# Shaping a minibinder against FliW

The target is the flagellar assembly factor FliW from an FCB group bacterium, possibly a single domain of the full protein. Its site spans strands, loops and short helices, mixing exposed aromatic and aliphatic side chains with charged ones. The structures and binding effects described here come from computation, and none is measured.

Target sequence: MKIKNSQFGEIEFDDEMILSFPNGIIGFEELKKFIIVEDEECKPFRWLFSIDEPEIGFAVLEPTFVIENYYQRIGFDPQIFALFTIVTLNRDILKISVNLKAPIVIDKLKKLGKQIILDDPELEVTHQLFT

Starting binder, 84 residues: NISDLSPEEKKKYRGKSFNGDEGEPSKIDVRDVVKEVIRLLANGNASKNSSSRFFIQKAQEALAAADSEDEEEDDDFFFVRYRR

The two are predicted to dock like this:
Amino acid sequence: MKIKNSQFGEIEFDDEMILSFPNGIIGFEELKKFIIVEDEECKPFRWLFSIDEPEIGFAVLEPTFVIENYYQRIGFDPQIFALFTIVTLNRDILKISVNLKAPIVIDKLKKLGKQIILDDPELEVTHQLFT
Amino acid sequence: NISDLSPEEKKKYRGKSFNGDEGEPSKIDVRDVVKEVIRLLANGNASKNSSSRFFIQKAQEALAAADSEDEEEDDDFFFVRYRR
């Protein structure tokens, strides 16, 4: 299967790589199917693309790069779930942030994803990576 | 539950698509931005502020691990490998 994105060009992938989001993500509730793309030159950042609307995509980062015990803190087993935060990119590195309050949760075996909003007041929607 | 959010609450949590999504096209090349960040991390020129120090350390460790042959910890059966 293939998608085309204006910044990444053509991306080919197997159907088994498709992640289903029955409720989409916040602001994009109609987008139900995604892939996560890894570009070795851009690690540890990864790219979440909509298959339904291939021009729509997000930079993502594993939250353990910011909070070491994030899985334990929000009560998810890392053997079952993969967690990602949506990154807001900016040419000014001081404005690059991650959304620690509303992570993406993926069941690795079922390939089911959702976005949740956490109750923890210390987890920020706009957490700066560089200060 | 995200279905219970008002439109104003959704704006608070909504991510920004890098290619535009609500009639406002992206003005940045996201791969170039990320590559510049990685160049700064690899050279040790990133901020030494305590609030960002942990991220910088973890990112530098990840970059060093990518240069080694020990890649088996990254069980990424749902990651699509990007090739150019």
């Amino acid at each position: 299967m293939k998608i085309k994105n204006s910044q990444f060009g053509e991306i080919e992938f197997d159907d088994e790589m498709i992640l289903s989001f029955p409720n989409g993500i916040i602001g994009f509730e109609e987008l139900k199917k995604f892939i996560i793309v890894e570009d070795e030159e851009c690690k540890p950042f990864r790219w979440l693309f909509s298959i339904d609307e291939p021009e729509i995509g997000f930079a993502v980062l594993e939250p353990t790069f910011v909070i070491e015990n994030y899985y334990q803190r929000i009560g998810f087993d890392p053997q079952i779930f993969a967690l990602f935060t949506i990154v807001t990119l900016n040419r000014d590195i001081l404005k690059i942030s991650v959304n620690l309050k509303a992570p993406i949760v993926i069941d690795k075996l079922k390939k089911l994803g959702k976005q949740i909003i956490l109750d923890d007041p210390e987890l920020e929607v706009t957490h700066q990576l560089f200060t | 539950n995200i279905s219970d959010l008002s439109p104003e609450e959704k704006k608070k949590y909504r991510g920004k698509s890098f290619n535009g999504d609500e009639g406002e096209p992206s003005k940045i090349d996201v791969r170039d931005v990320v590559k510049e960040v990685i160049r700064l991390l690899a050279n040790g020129n990133a901020s030494k502020n305590s609030s960002s120090r942990f991220f910088i350390q973890k990112a530098q460790e990840a970059l060093a691990a990518a240069d080694s042959e020990d890649e088996e910890e990254d069980d990424d059966f749902f990651f699509v490998r990007y090739r150019r």

Mutations always refer to the binder. Each variant is compared with the template, the best design up to that point.

## The loop after helix 1 and its neighbors

Variant 1, Phe18Glu/Ile56Val/Arg81Leu, is predicted to bind more weakly. In the template, Phe18 nestles among target Phe8, Trp47, Phe49 and Phe58, Arg81 pairs with target Glu38, and Ile56 grazes target Phe130. The variant has no reliable docked structure. A charge among aromatics is a plausible cause, though losing the salt bridge could also matter.

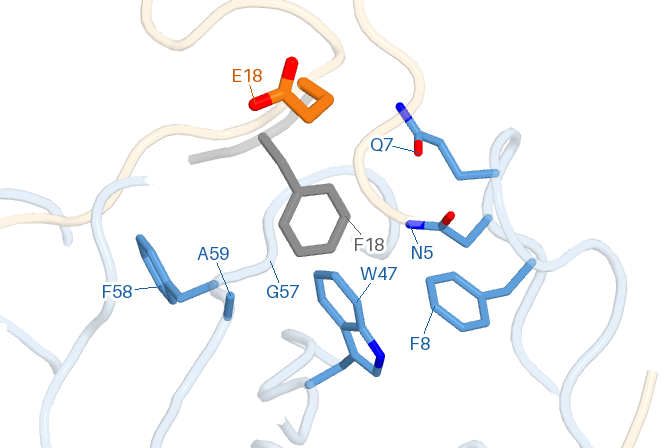
Phe18Glu near target Phe8, Trp47 and Phe58, with the old side chain gray, the new one orange and target residues blue. In every panel, a dashed line is a polar contact in that particular model; the text goes by what most predictions agree on, which may be fewer bonds.

Variant 2, Gly15Asn/Val33Ala, leaves predicted binding about the same. Asn15 adds hydrogen bonds to target Gln115 and the Ile26 backbone, while Ala33 gives up valine's contact with target Leu89 and Arg91. Gain and loss may cancel.

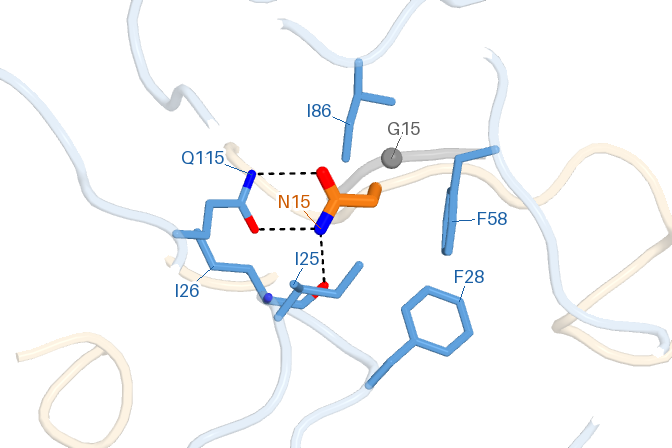
Gly15Asn beside target Ile26, Phe58, Ile86 and Gln115.

Variant 3, Tyr13Phe/Lys27Glu, also scores level with the template. Phe13 still covers target Ile26, Lys101, Ile117 and Val125, so the hydroxyl looks dispensable. Position 27 bonds to target Arg91 through its backbone, which may explain why a charge reversal is tolerated.

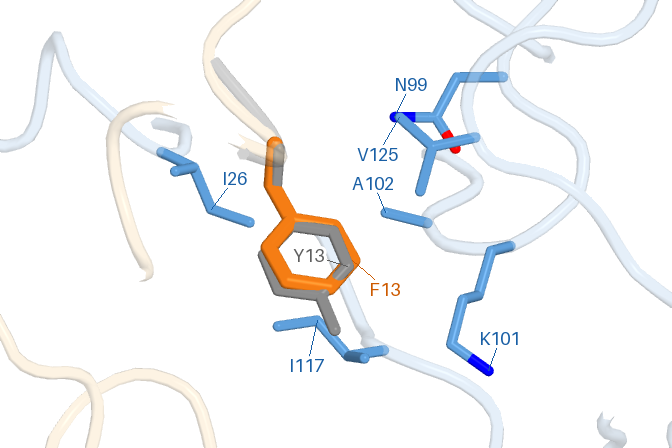
Tyr13Phe with target Ile26, Lys101, Ile117 and Val125.

With variant 4, Lys27Arg/Ile28Leu, the modelled interaction hardly changes. Arg27 gains a hydrogen bond to target Ser6, and Leu28 keeps isoleucine's contacts while reaching target Asn90. Both mutations conserve the original chemistry, and the starting design remains the template.

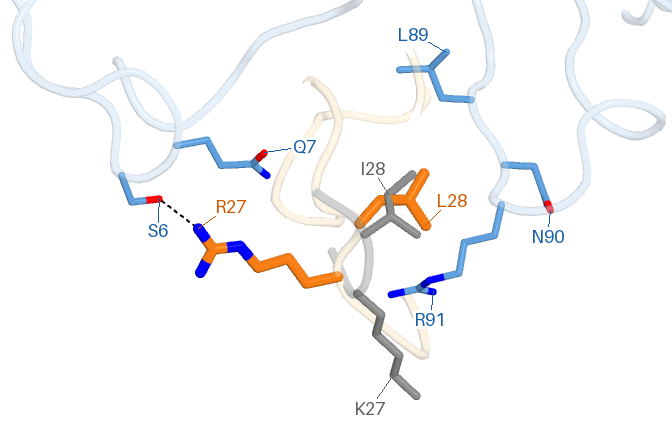
Lys27Arg and Ile28Leu near target Ser6, Gln7, Leu89 and Arg91.

## The tail and the N-terminal segment

Variant 5, Asp29Asn/Val34Ala/Phe78Leu, has little effect on predicted affinity. Ala34 keeps target Cys42 and Trp47 but no longer reaches Phe45 or Leu89. In the tail, Leu78 leaves phenylalanine's hydrophobic patch around target Leu19, Ile36 and Phe84 to lie against Lys108 and Lys111. Position 29 only brushes target Gln7 either way.

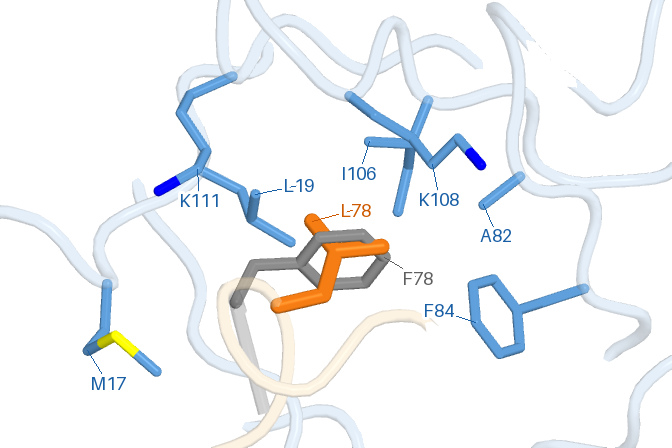
Phe78Leu near target Leu19, Phe84, Lys108 and Lys111.

Predicted binding is again unchanged for variant 6, Phe54Leu/Phe78Leu. Leu54 in helix 3 loses target Phe65 but keeps Val66, Ile67 and Glu68, and Leu78 retains only Phe84. New backbone hydrogen bonds from binder Phe55 and Phe77 may compensate.

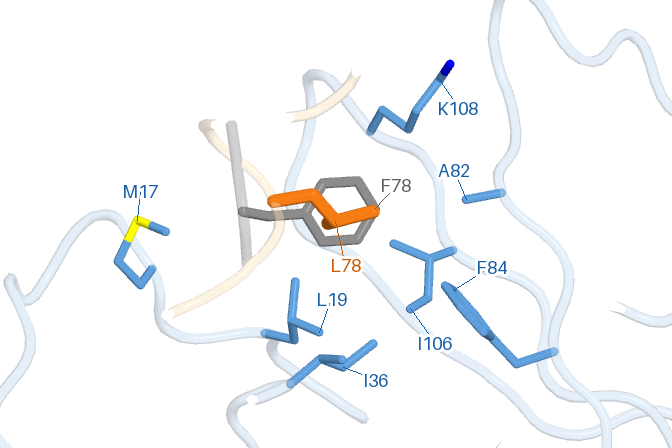
Phe78Leu beside target Leu19, Ile36 and Phe84.

Variant 7, Ile2Leu/Ile28Arg, scores about even with the template. Leu2 adds target Ile117 to its contact with Ile26. Arg28 loses the contacts with target Leu89 and Arg91, suggesting that they are not essential. The template is still the starting design.

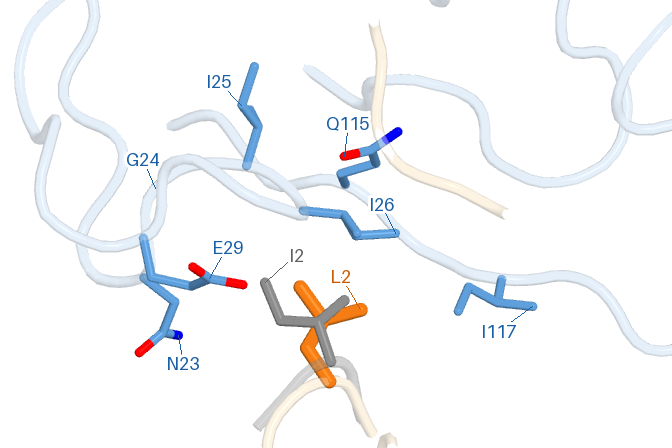
Ile2Leu next to target Ile26 and Ile117.

Variant 8, Asn1Ser/Phe78Leu, is predicted to bind more tightly and becomes the template. The contacts do not explain this: position 1 has no stable partner before or after, and Leu78 only skims the patch that phenylalanine covered. An unfavorable approach of binder Asp76 to target Glu38 disappears, but it also did in variants 5 to 7.

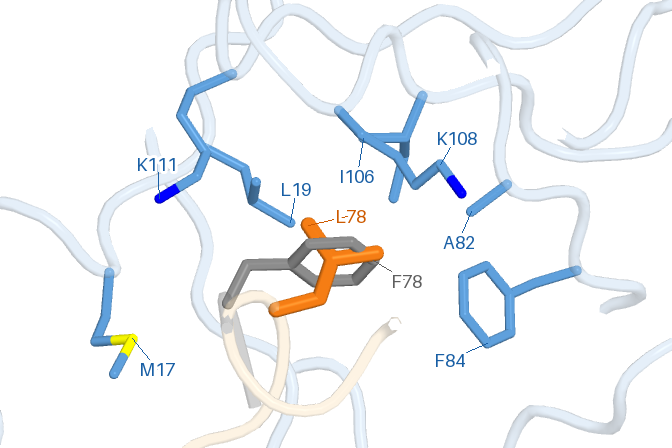
Phe78Leu with target Leu19, Ala82, Ile106 and Lys108.

The modelled interaction gets stronger with variant 9, Ile2Val/Lys16Arg/Val30Ala, so all three mutations carry forward. Val2 stays on target Ile26 and trades Gln115 for Ile117, while Arg16 remains peripheral. Ala30, in helix 2, loses target Phe8 and Leu89 but keeps Trp47 and its backbone bond to Gln7. Binder Ser17 and Phe18 gain contacts, so the smaller side chain may let that loop settle closer.

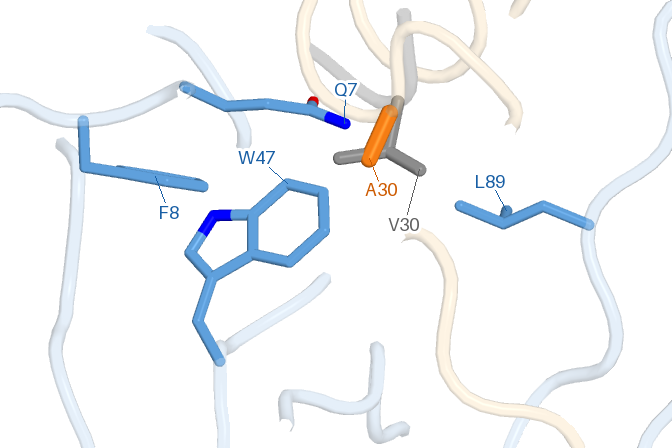
Val30Ala facing target Gln7, Phe8, Trp47 and Leu89.

## The faces of helices 2 and 3

Variant 10, Leu5Phe/Val34Glu, is expected to reduce affinity sharply. Leu5 rests on target Ile117 in the template, and Val34 sits against target Cys42, Phe45, Trp47 and Leu89. The variant cannot be placed on the target with confidence. Burying a carboxylate in that nonpolar hollow is the likelier problem, although the bulkier Phe5 may contribute.

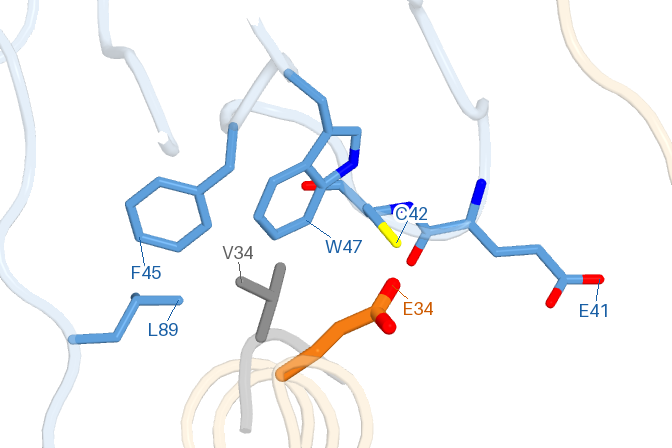
Val34Glu among target Cys42, Phe45, Trp47 and Leu89.

Variant 11, Phe54Leu/Phe79Ile, scores below the template. Leu54 loses target Phe65 and Glu68 while picking up Ile67. Ile79 keeps target Ile36 and Arg46 but exchanges Phe84 for Glu38, and binder Asp75 loses its salt bridge to target Lys108. Since Phe54Leu was tolerated in variant 6, suspicion falls on the tail, though the template has changed since then.

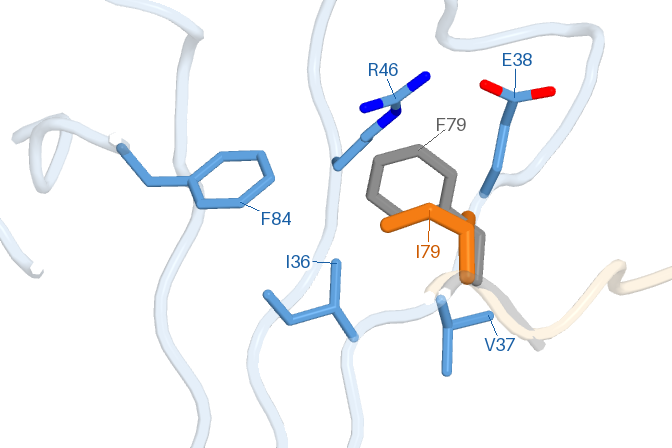
Phe79Ile near target Ile36, Glu38, Arg46 and Phe84.

Predicted binding is weaker for variant 12, Phe18Glu/Val34Leu. Leu34 keeps all of valine's partners, whereas Glu18 loses both the aromatic cluster and the backbone bond to target Gly57. That points to position 18 as the likely cause.

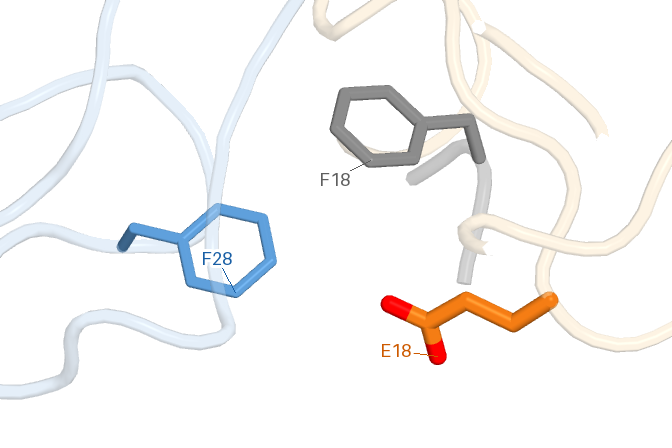
Phe18Glu with target Phe28, the old binder laid onto the new pose.

Variant 13, Lys27Asp/Ala30Val/Phe54Pro, is predicted to bind more weakly. Asp27 forms a salt bridge with target Arg91, and Val30 regains target Phe8 and Leu89, but the contacts that Ser17 and Phe18 gained in variant 9 vanish. Pro54 makes only glancing contact with target Phe65 and Val66. Proline also lacks the amide hydrogen used in helical bonding, so it may disturb helix 3.

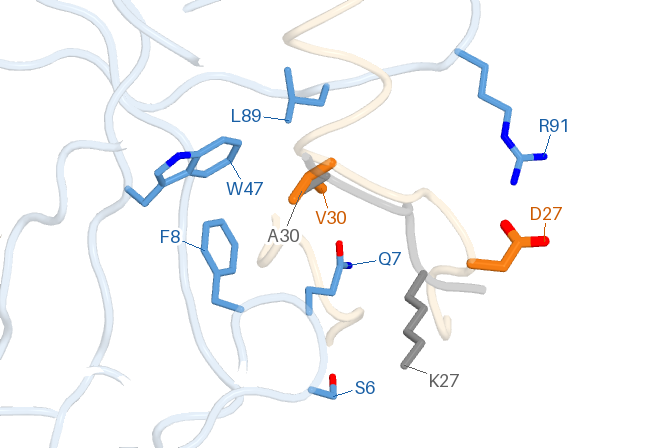
Ala30Val and Lys27Asp near target Phe8, Trp47, Leu89 and Arg91.

## The aromatic cluster and the end of helix 2

With variant 14, Phe18Gly/Leu78Gln, the modelled interaction gets weaker. Gly18 has no side chain to fill the cluster, and neighboring Asn19 loses its hydrogen bonds to target Glu55. Gln78 shifts from target Phe84 to Met17. The vacated aromatic site is the more obvious cost.

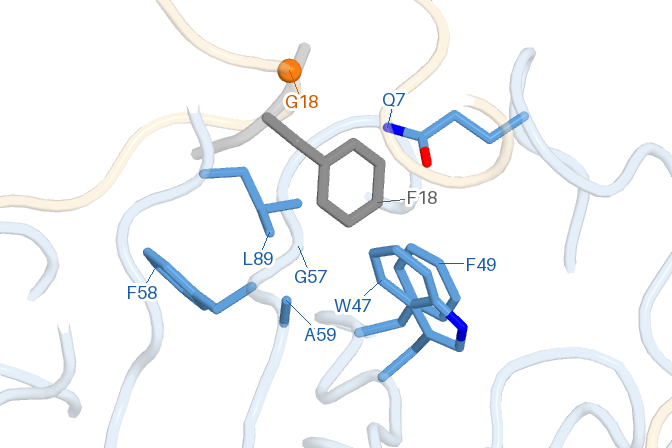
Phe18Gly beside target Trp47, Phe49, Gly57 and Phe58.

Variant 15, Lys10Gln/Phe18Ser/Tyr82Phe, is expected to reduce affinity. Small, polar Ser18 only grazes target Gly57. Gln10 loses the salt bridge to target Glu29, and Phe82 loses tyrosine's hydrogen bond to the target Phe8 backbone, along with contact to Ile11 and Val37. Any of these could contribute, and variant 9 remains the template.

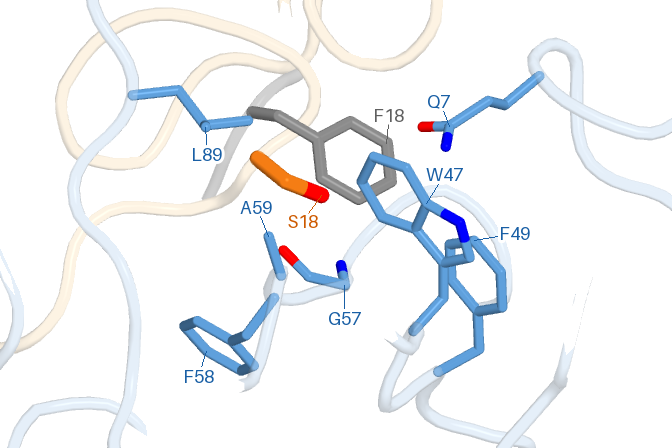
Phe18Ser near target Trp47, Phe49, Gly57 and Phe58.

Variant 16, Phe18Met/Lys27Asp/Asp75Asn, scores above the template and replaces it. Met18 keeps target Phe8, Trp47 and Phe49, holds the Gly57 backbone bond and adds one to Gln7. A flexible hydrophobic chain apparently serves here without a ring. Asp27 makes a backbone bond to target Arg91, and Asn75 swaps the Lys108 salt bridge for a hydrogen bond. The gain cannot be assigned to one mutation.

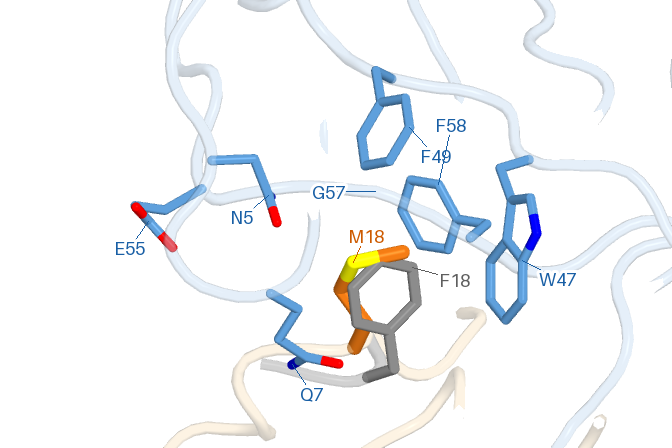
Phe18Met with target Gln7, Trp47, Phe49 and Gly57.

Predicted binding is stronger for variant 17, Leu41Val/Ser47Pro, and both mutations are kept. Val41 preserves the contact with target Phe130. In the loop after helix 2, serine merely brushed target Thr131, whereas Pro47 lies against Ile93, Leu94 and Phe130. Its ring plausibly adds nonpolar surface while stiffening the loop.

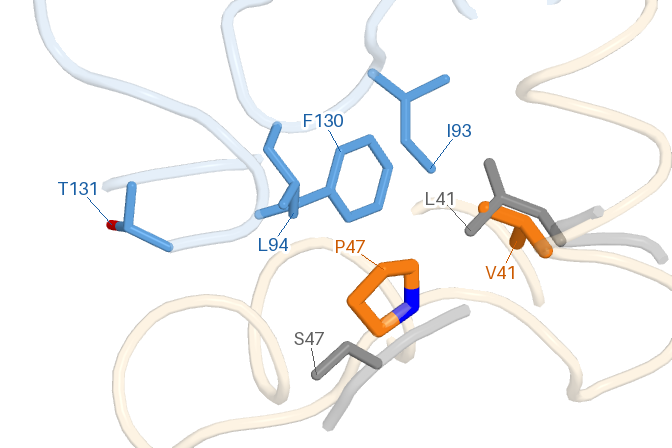
Ser47Pro and Leu41Val by target Ile93, Leu94, Phe130 and Thr131.

## The whole interface

Variant 17 is the best design overall, combining the mutations of variants 8, 9, 16 and 17. It scores far above the starting binder, and its interface is modelled with confidence.

Final binder: SVSDLSPEEKKKYRGRSMNGDEGEPSDIDARDVVKEVIRLVANGNAPKNSSSRFFIQKAQEALAAADSEDEEEDNDFLFVRYRR

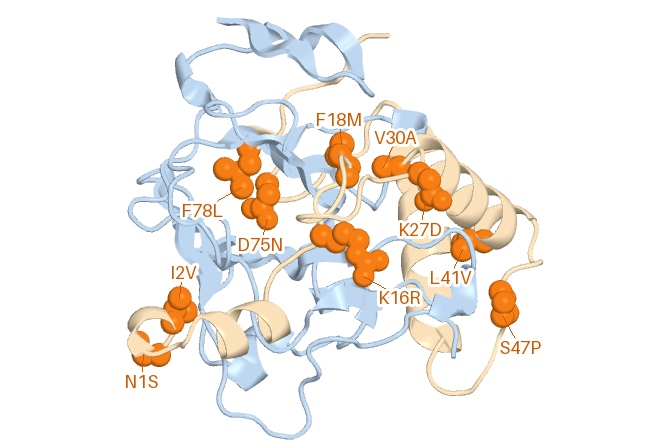
The final complex, with the target pale blue, the binder pale orange and side chains that differ from the start as orange spheres.

## What FliW wants from a binder

Every variant combines mutations, so preferences at single positions are inferences. The predictions favor hydrophobic side chains around target Trp47: methionine or phenylalanine at binder position 18, an aliphatic residue such as valine at 34, and probably alanine at 30. Near target Phe130, they favor Pro47 together with Val41.

Further along the modelled interface, binder Tyr13 covers target Ile26 and Ile117, with phenylalanine an apparent substitute, and binder Phe54 and Phe55 meet target Phe65. In the tail, the predictions support keeping Phe79 and Tyr82, while Val80 pairs its backbone with target Ile36 and Glu38. Positions 27, 28 and 78 look more permissive.

The substitutions to avoid, going by the predictions, are glutamate, glycine or serine at 18, glutamate at 34, and probably proline at 54.